Substitutions in an antibody Fv against a thermonuclease family protein

The starting design was an antibody Fv modelled against a thermonuclease family protein from Pseudomonadota, possibly a single domain of it.

Target sequence: MVCASPLAFADFSGKVIGITDGDTITVLREKTPVKIRLADIDAPESAQPFGNRAKQTLSDLAFGKVVRVDARGKDKYRRTLATIYIDDKNVNAEMVRLGMAWVYRKHAPKKPGLYRIESEAKLARRGLWADSKPVPP

Starting design: VH: QVQLQQSDAELVKPGASVKISCKASGYTFTTYLMHWVKQKPEQGLEWIGYIIPLDGKAKYNEKFKGKATLTADKSSSTAYMQLNSLTSEDSAVYFCKMTSFGYWGQGTTLTVSS VL: DIVMTQSQKFMSTSLGNRVSVTCKASQNVRSILAWFQQKPGQSPKTLIYSENERASGVPDRFTGSGSGTDFTLTINNVQSEDLAEYFCQQGNKPPYTFGGGTKLEIK

Backbone model:
Amino acid sequence: MVCASPLAFADFSGKVIGITDGDTITVLREKTPVKIRLADIDAPESAQPFGNRAKQTLSDLAFGKVVRVDARGKDKYRRTLATIYIDDKNVNAEMVRLGMAWVYRKHAPKKPGLYRIESEAKLARRGLWADSKPVPP
Amino acid sequence: QVQLQQSDAELVKPGASVKISCKASGYTFTTYLMHWVKQKPEQGLEWIGYIIPLDGKAKYNEKFKGKATLTADKSSSTAYMQLNSLTSEDSAVYFCKMTSFGYWGQGTTLTVSS
Amino acid sequence: DIVMTQSQKFMSTSLGNRVSVTCKASQNVRSILAWFQQKPGQSPKTLIYSENERASGVPDRFTGSGSGTDFTLTINNVQSEDLAEYFCQQGNKPPYTFGGGTKLEIK
Repeated sequence: MVCASPLAFADFSGKVIGITDGDTITVLREKTPVKIRLADIDAPESAQPFGNRAKQTLSDLAFGKVVRVDARGKDKYRRTLATIYIDDKNVNAEMVRLGMAWVYRKHAPKKPGLYRIESEAKLARRGLWADSKPVPP
Repeated sequence: QVQLQQSDAELVKPGASVKISCKASGYTFTTYLMHWVKQKPEQGLEWIGYIIPLDGKAKYNEKFKGKATLTADKSSSTAYMQLNSLTSEDSAVYFCKMTSFGYWGQGTTLTVSS
Repeated sequence: DIVMTQSQKFMSTSLGNRVSVTCKASQNVRSILAWFQQKPGQSPKTLIYSENERASGVPDRFTGSGSGTDFTLTINNVQSEDLAEYFCQQGNKPPYTFGGGTKLEIK
């Protein structure tokens, strides 16, 4: 059988084995690497200002640790969109709290808690917000 | 093949406790979350919570906090749900379910006679 | 809590017909929606996940559609073995709530 199984879109636990940038990680699902795009947030690319810092922050939070992957679908590049948790701490939200990512602002923002966290990071001038004119991704 | 084999039906008295088991096979038990669901004919399906077998942490529907306790034994690939202080309202069929949208166990019927 | 509403509790149809079961969410659940089939005396079986993805072994006459708050399970060319109750469930936000179910009868 070559059909995709229900397990391909599942909530699972796995070790973070790679950090690509501030919003993209690789998690080991059993023996299979799964590339995860952190849902609801956007981080600067490695080449942008704060890009390496965002990547390093996500690495400090998650690399080598076991995370729970709460899958929310796939993006247009077939990456798994997910919210990531370590001991019930929402890592996606933590990146926004630390000023290392923006809330993804597509036309229907359904995450008022994330916007509050972003506003707090702006007011505290954390990370991206320490610059007077940050460049969004 | 993924299989979730639940323990046999239970007939218990009010006030007692029961522990329902769900033995998993056909996949790596510690990789996926195990969910529990209650079904009553007139009240439908209710999500009870999940257990993360890898680290033993659980999350509960507020409605079932204090009623249900979820555990997992990695060595036997078995998840458990303990229900305490049973009343007739706890009479139902209980299912384990692998992942949010994955495979279901066969169900365990609990009858609390009064 | 997100309320999942299946407005039709019972539906009746004939063999070979097309039937649609609807499910409405009280708030946006994106595409994180599954459909389950429960035949009499059996446990539920996953038919559709991620709103429109068929689970392994499910005939292609079952299709899911919709997004956001309005979802539909369509059964084409209804067969006698489709006699069952059909439930939706959202997986977007705990508690992961179910619809009330729709019982499909075959005349």

Binder residues are marked HC (heavy chain) or LC (light chain) and numbered sequentially along each chain, while unmarked residues belong to the target. All structures and outcomes were computed, not measured, with each effect judged by comparing predicted interfaces.

The Fv lay across the target's N-terminal segment and the neighbouring strands. CDR-H1 met S13, R29 and E30, CDR-H2 covered V66, R68 and D87, and CDR-H3 reached L7, A10 and D11. The light chain touched S5, P6 and F9 on one side and D40 and R72 on the other. Each trial modified the incumbent, the best design up to that point, and was compared with it.

1. The first trial combined HC Y32L and HC Y50W. HC Y32 had nestled among L7, A10, F12 and R29 and hydrogen-bonded to E30, while HC Y50 had bonded to R68. The modelled interface deteriorated, and the starting design stayed. No reliable pose emerged. Both substitutions removed a bonding hydroxyl, but their effects could not be separated.

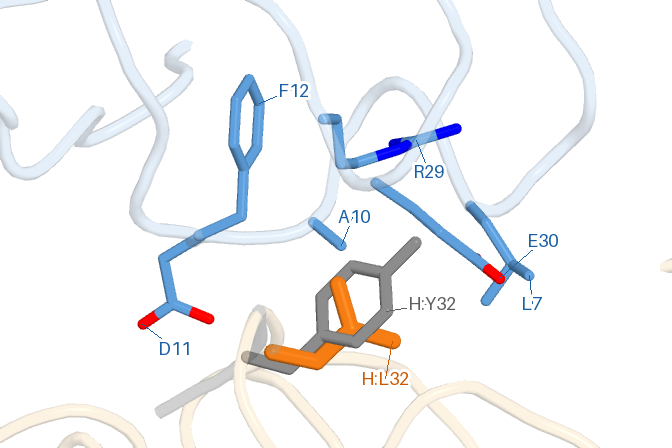
HC Y32L beside L7, A10, F12, R29 and E30, with the old side chain gray, the new one orange and target residues blue. These views use one predicted model apiece and draw its polar contacts as dashes; the text goes by what most predictions agree on, which may be fewer bonds.

2. HC T31N altered a CDR-H1 residue that leaned against E30 and formed a backbone-to-backbone hydrogen bond with S13. The substitution was dropped because the modelled interface deteriorated. The complex could not be placed with confidence. Asparagine has the same backbone bonding groups, so the loss of threonine's compact, β-branched shape may have mattered more.

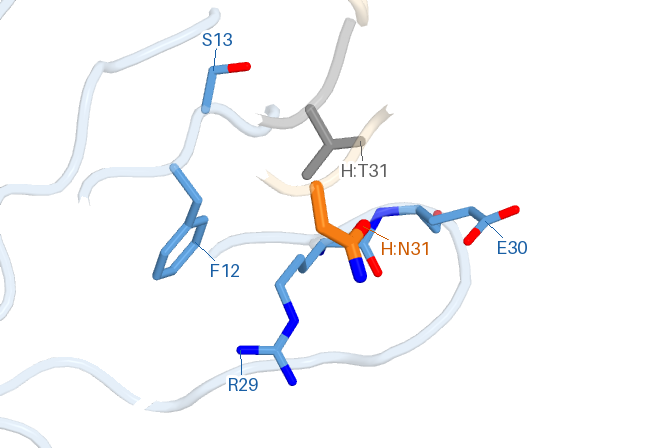
HC T31N with F12, S13, R29 and E30.

3. HC Y32V, made alone, replaced the tyrosine lying between L7, A10, F12, R29 and E30. The modelled interface deteriorated, and no dependable pose was found. Valine was probably too short to fill this largely nonpolar recess, and it offered no hydroxyl to the polar rim.

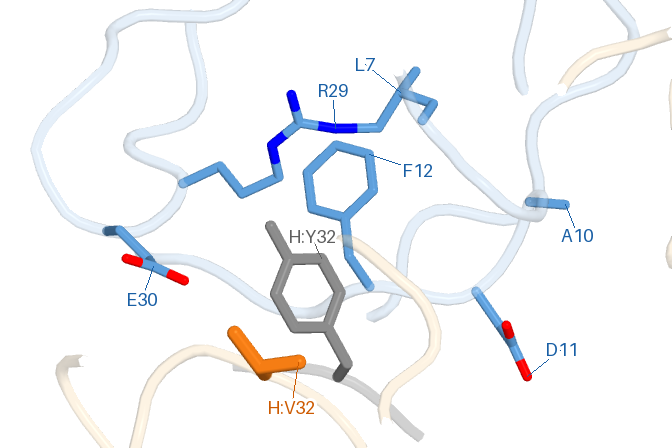
HC Y32V among L7, A10, F12, R29 and E30.

4. HC Y103A trimmed a CDR-H3 tyrosine that only brushed P6 and L7. The modelled interface deteriorated, and the variant's placement was uncertain. Such light contacts did not explain the result, although the ring may have supported the loop.

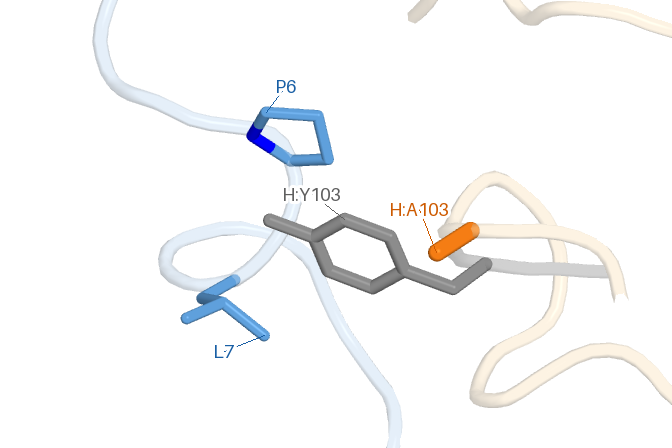
HC Y103A near P6 and L7.

5. HC Y32P and HC Y103Q together replaced the ring in the recess by F12 and the ring grazing P6 and L7. Here the modelled interface deteriorated, leaving no trustworthy pose. Proline lacks tyrosine's reach and constrains the backbone, but either substitution could have been responsible.

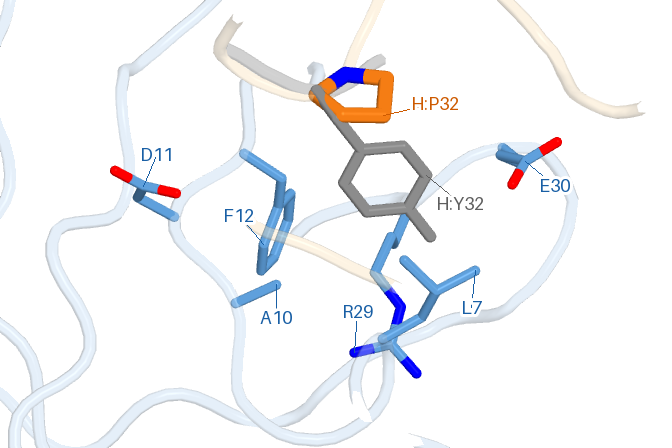
HC Y32P, laid onto the earlier design's pose, with L7, A10, F12, R29 and E30.

6. HC Y32P was next paired with HC K57R, changing both the recess tyrosine and a CDR-H2 lysine that formed a salt bridge with D87. The modelled interface deteriorated, so the starting design remained the incumbent. No binding mode could be assigned reliably. Since arginine preserved the charge, the proline was the likelier cause, though it was never tested alone.

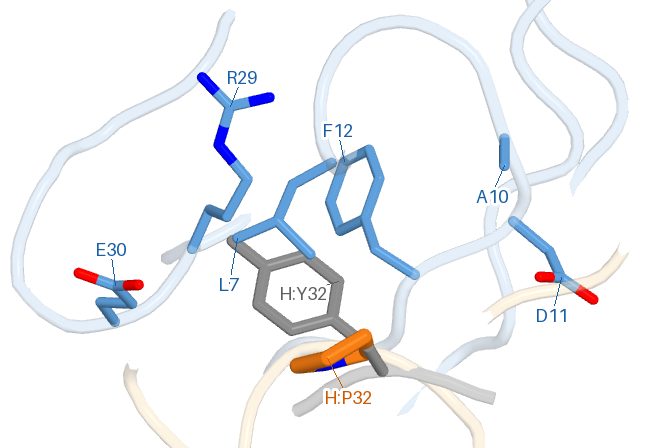
HC Y32P facing L7, A10, F12, R29 and E30.

7. HC D55N and HC K57H changed CDR-H2 near D87, where the aspartate had brought a like charge close and the lysine had made its salt bridge. The modelled interface improved, and both were carried forward. HC N55 rested against V66, while HC H57 lay against D87 and hydrogen-bonded to D88. HC K59 gained a salt bridge with D88, and the HC T30 backbone bonded to S13. Relief of charge repulsion plausibly let the loop settle, but the credit belonged to the pair.

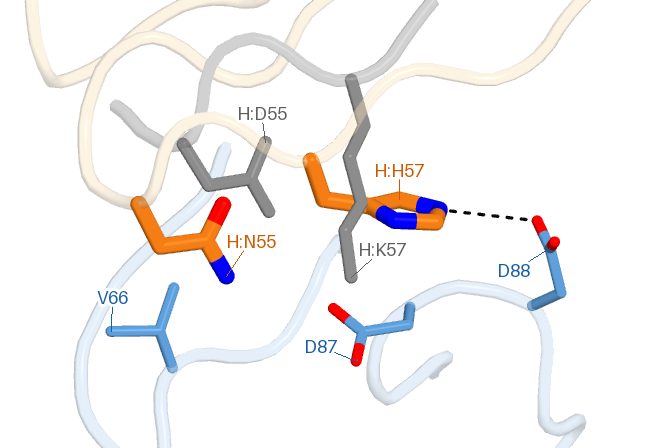
HC D55N and HC K57H with V66, D87 and D88.

8. HC L54R and LC I32V replaced a leucine covering G14 and V66 and an isoleucine in CDR-L1 resting against R72. The modelled interface deteriorated sharply, and both were discarded. The prediction gave no credible pose. A long, charged arginine probably suited the small nonpolar patch poorly, although the shorter valine may have contributed.

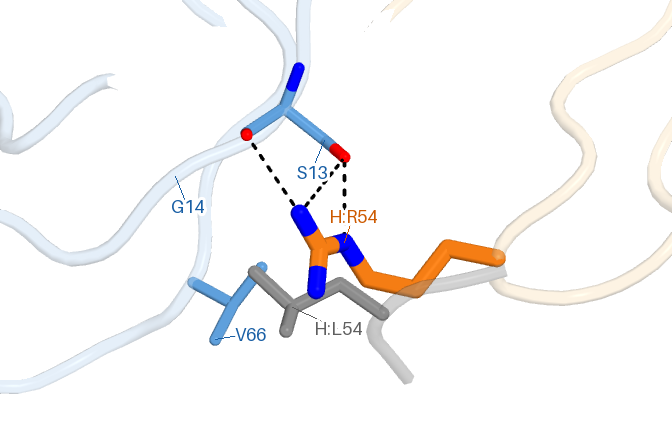
HC L54R beside S13, G14 and V66.

9. HC T31V was combined with LC E53K. The threonine had bonded to S13 through its backbone and touched R29 and E30, whereas the CDR-L2 glutamate had no stable target contact. The modelled interface improved, making this the incumbent. HC V31 kept the S13 bond and the E30 contact, while LC K53 found no steady partner. The pose shifted, costing the HC S100 backbone bond to D11 and the LC Y49 contact with P6. Valine retained the β-branching that asparagine had lacked, but the contacts did not explain the gain or show which substitution produced it.

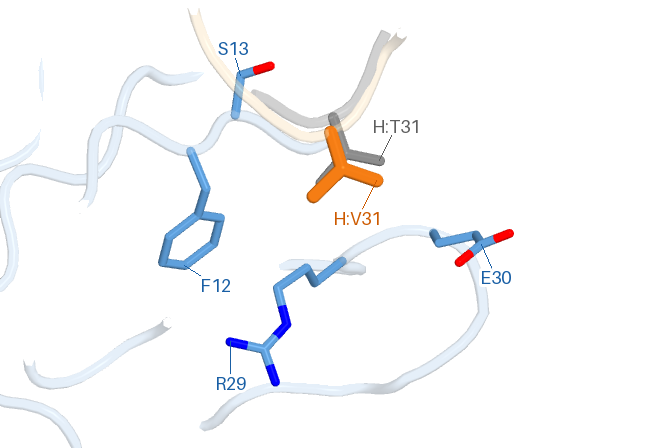
HC T31V with F12, S13, R29 and E30.

10. HC T99S removed a methyl group from a CDR-H3 residue then lying against D11. The modelled interface was essentially unchanged, and the threonine stayed. The serine hydrogen-bonded to both the backbone and side chain of D11, and HC S100 recovered its backbone bond there. These bonds may only have repaid the cost of stripping water from the polar groups.

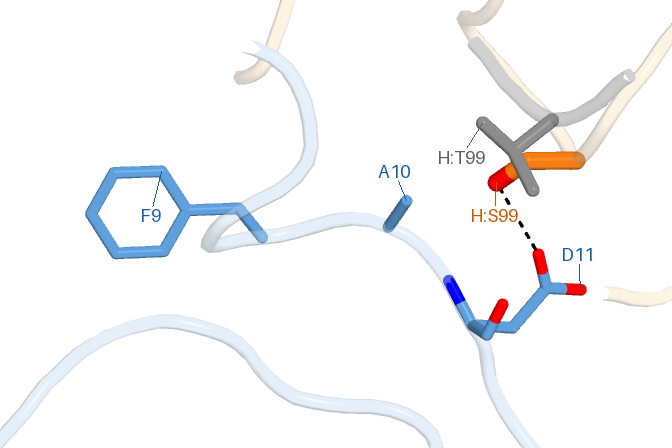
HC T99S near F9, A10 and D11.

11. HC Y50D and LC Q90W replaced a tyrosine that touched and hydrogen-bonded to R68 and a CDR-L3 glutamine with no lasting target contact. With the modelled interface about level, neither was kept. HC D50 formed a salt bridge with R68, and LC W90 made no steady contact. In a shifted pose, HC S100 bonded to D11 and LC R30 reached P109 and the H107 backbone, but HC L54 left G14 and HC N55 left V66. Gains and losses apparently cancelled.

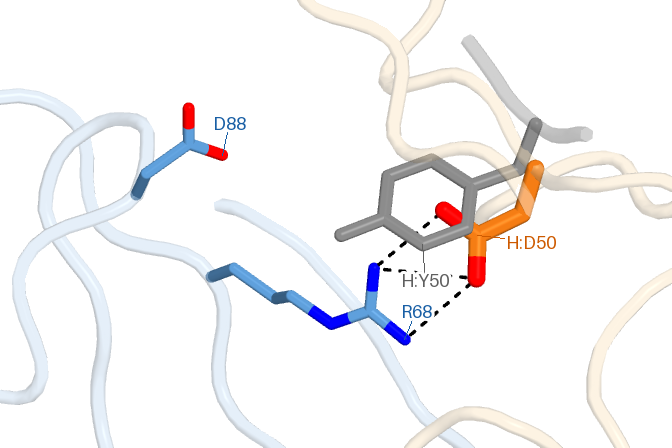
HC Y50D with R68 and D88.

12. HC L54F and LC S31D changed the leucine over G14 and V66 and a CDR-L1 serine with no regular partner. The modelled interface deteriorated, and the incumbent stood. The phenylalanine kept V66 but lost G14, and the aspartate merely grazed R72. As the pose moved, HC N55 lost V66, although HC S100 regained its D11 bond and LC Y49 returned to P6. The ring may have been too bulky for the patch, but its effect was not isolated.

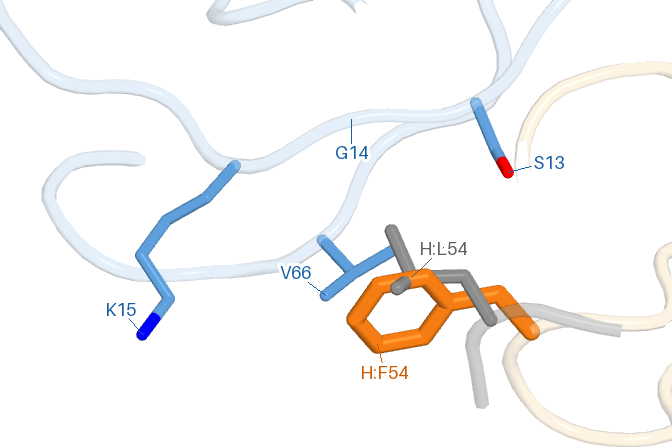
HC L54F beside S13, G14, K15 and V66.

13. LC I32K put a lysine where isoleucine had rested against R72. The modelled interface improved, and the lysine joined the incumbent. It formed a salt bridge with D70 and a hydrogen bond to the A71 backbone, while LC Y49 regained P6. A long, flexible side chain with a positive tip apparently reached partners that isoleucine could not use.

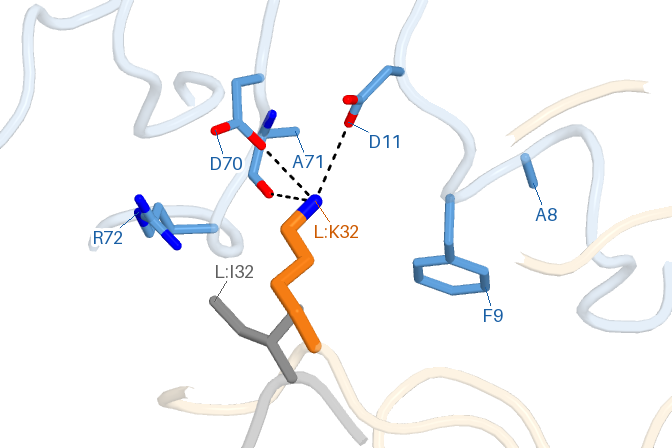
LC I32K with D70, A71 and R72.

14. LC K32Q exchanged that lysine, bonded to D70 and the A71 backbone, for a neutral amide. The modelled interface deteriorated, so lysine was retained. Glutamine made only glancing contact with D70, and LC R30 lost its contact with R72. Polarity alone seemed insufficient, suggesting that charge and reach were what counted.

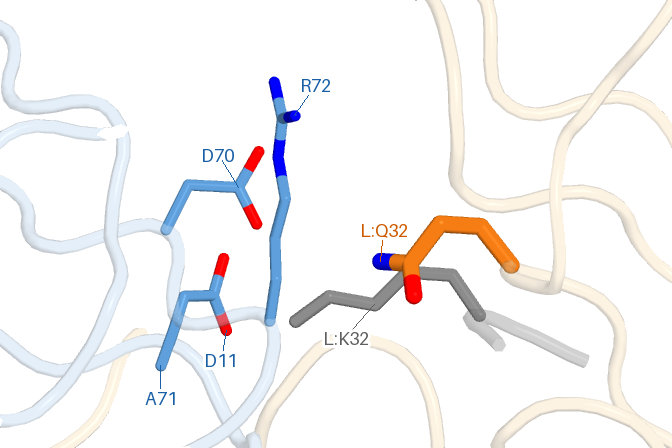
LC K32Q with D11, D70, A71 and R72.

15. HC T28N was paired with LC K53L. The CDR-H1 threonine touched and hydrogen-bonded to E30, and the lysine had by then come to lie against F9. Both were set aside after the modelled interface deteriorated. The asparagine kept the same interactions with E30 and the leucine still met F9, so the contacts left the decline unexplained.

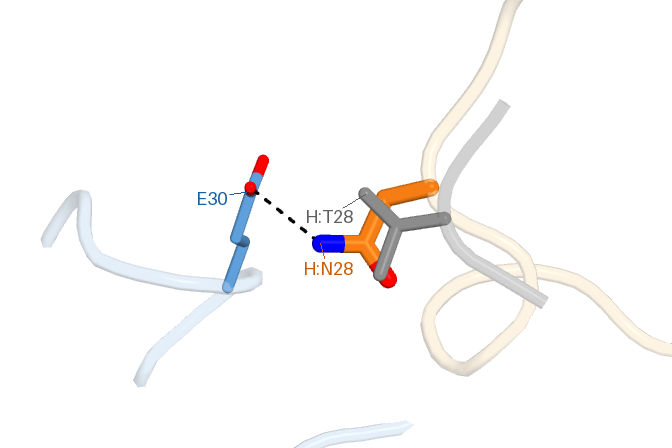
HC T28N beside E30.

16. LC Y49F removed the hydroxyl from a framework tyrosine that bonded to the backbone of A4 and S5 and lay against S5, P6 and F9. The modelled interface held steady, and tyrosine was kept. Phenylalanine lost those bonds but touched all of these residues, and LC R54 gained a backbone-to-backbone bond with A4. The ring probably mattered more than the hydroxyl.

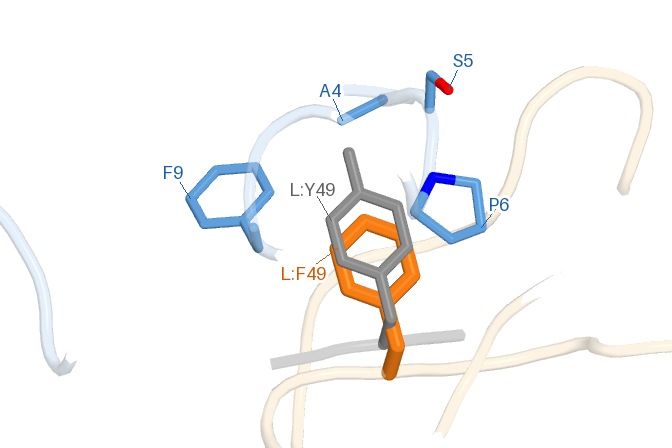
LC Y49F with A4, S5, P6 and F9.

The best design was the one from trial 13, carrying HC T31V, D55N and K57H with LC I32K and E53K. Its interface was confidently modelled and greatly improved over the start.

Final design: VH: QVQLQQSDAELVKPGASVKISCKASGYTFTVYLMHWVKQKPEQGLEWIGYIIPLNGHAKYNEKFKGKATLTADKSSSTAYMQLNSLTSEDSAVYFCKMTSFGYWGQGTTLTVSS VL: DIVMTQSQKFMSTSLGNRVSVTCKASQNVRSKLAWFQQKPGQSPKTLIYSENKRASGVPDRFTGSGSGTDFTLTINNVQSEDLAEYFCQQGNKPPYTFGGGTKLEIK

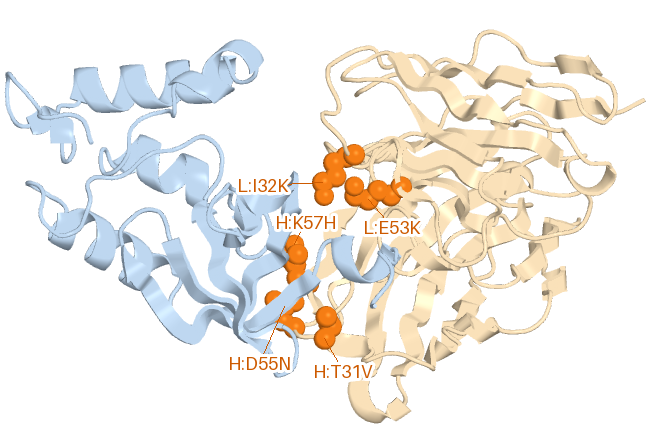
The final complex, with the target pale blue, the binder pale orange and side chains that differ from the start shown as orange spheres.

The predictions favored a binder anchored by tyrosine at HC 32, filling the recess formed by L7, A10, F12 and R29, next to a β-branched residue at HC 31 whose backbone paired with S13. They also favored keeping HC Y103 near L7 and a leucine at HC 54 over G14 and V66. At LC 49, either tyrosine or phenylalanine served against P6 and F9.

Among polar contacts, the clearest predicted preference was for lysine at LC 32, reaching D70 and the A71 backbone. Near D87 and D88, the models favored HC N55 and H57 together, supported by HC K59, while R68 accepted tyrosine or aspartate at HC 50. They argued against smaller side chains at HC 32 and HC 103, asparagine at HC 31 and glutamine at LC 32. On the weaker evidence of paired substitutions, they also disfavored an acidic residue at HC 55, bulky or charged residues at HC 54, and combining HC T28N with LC K53L.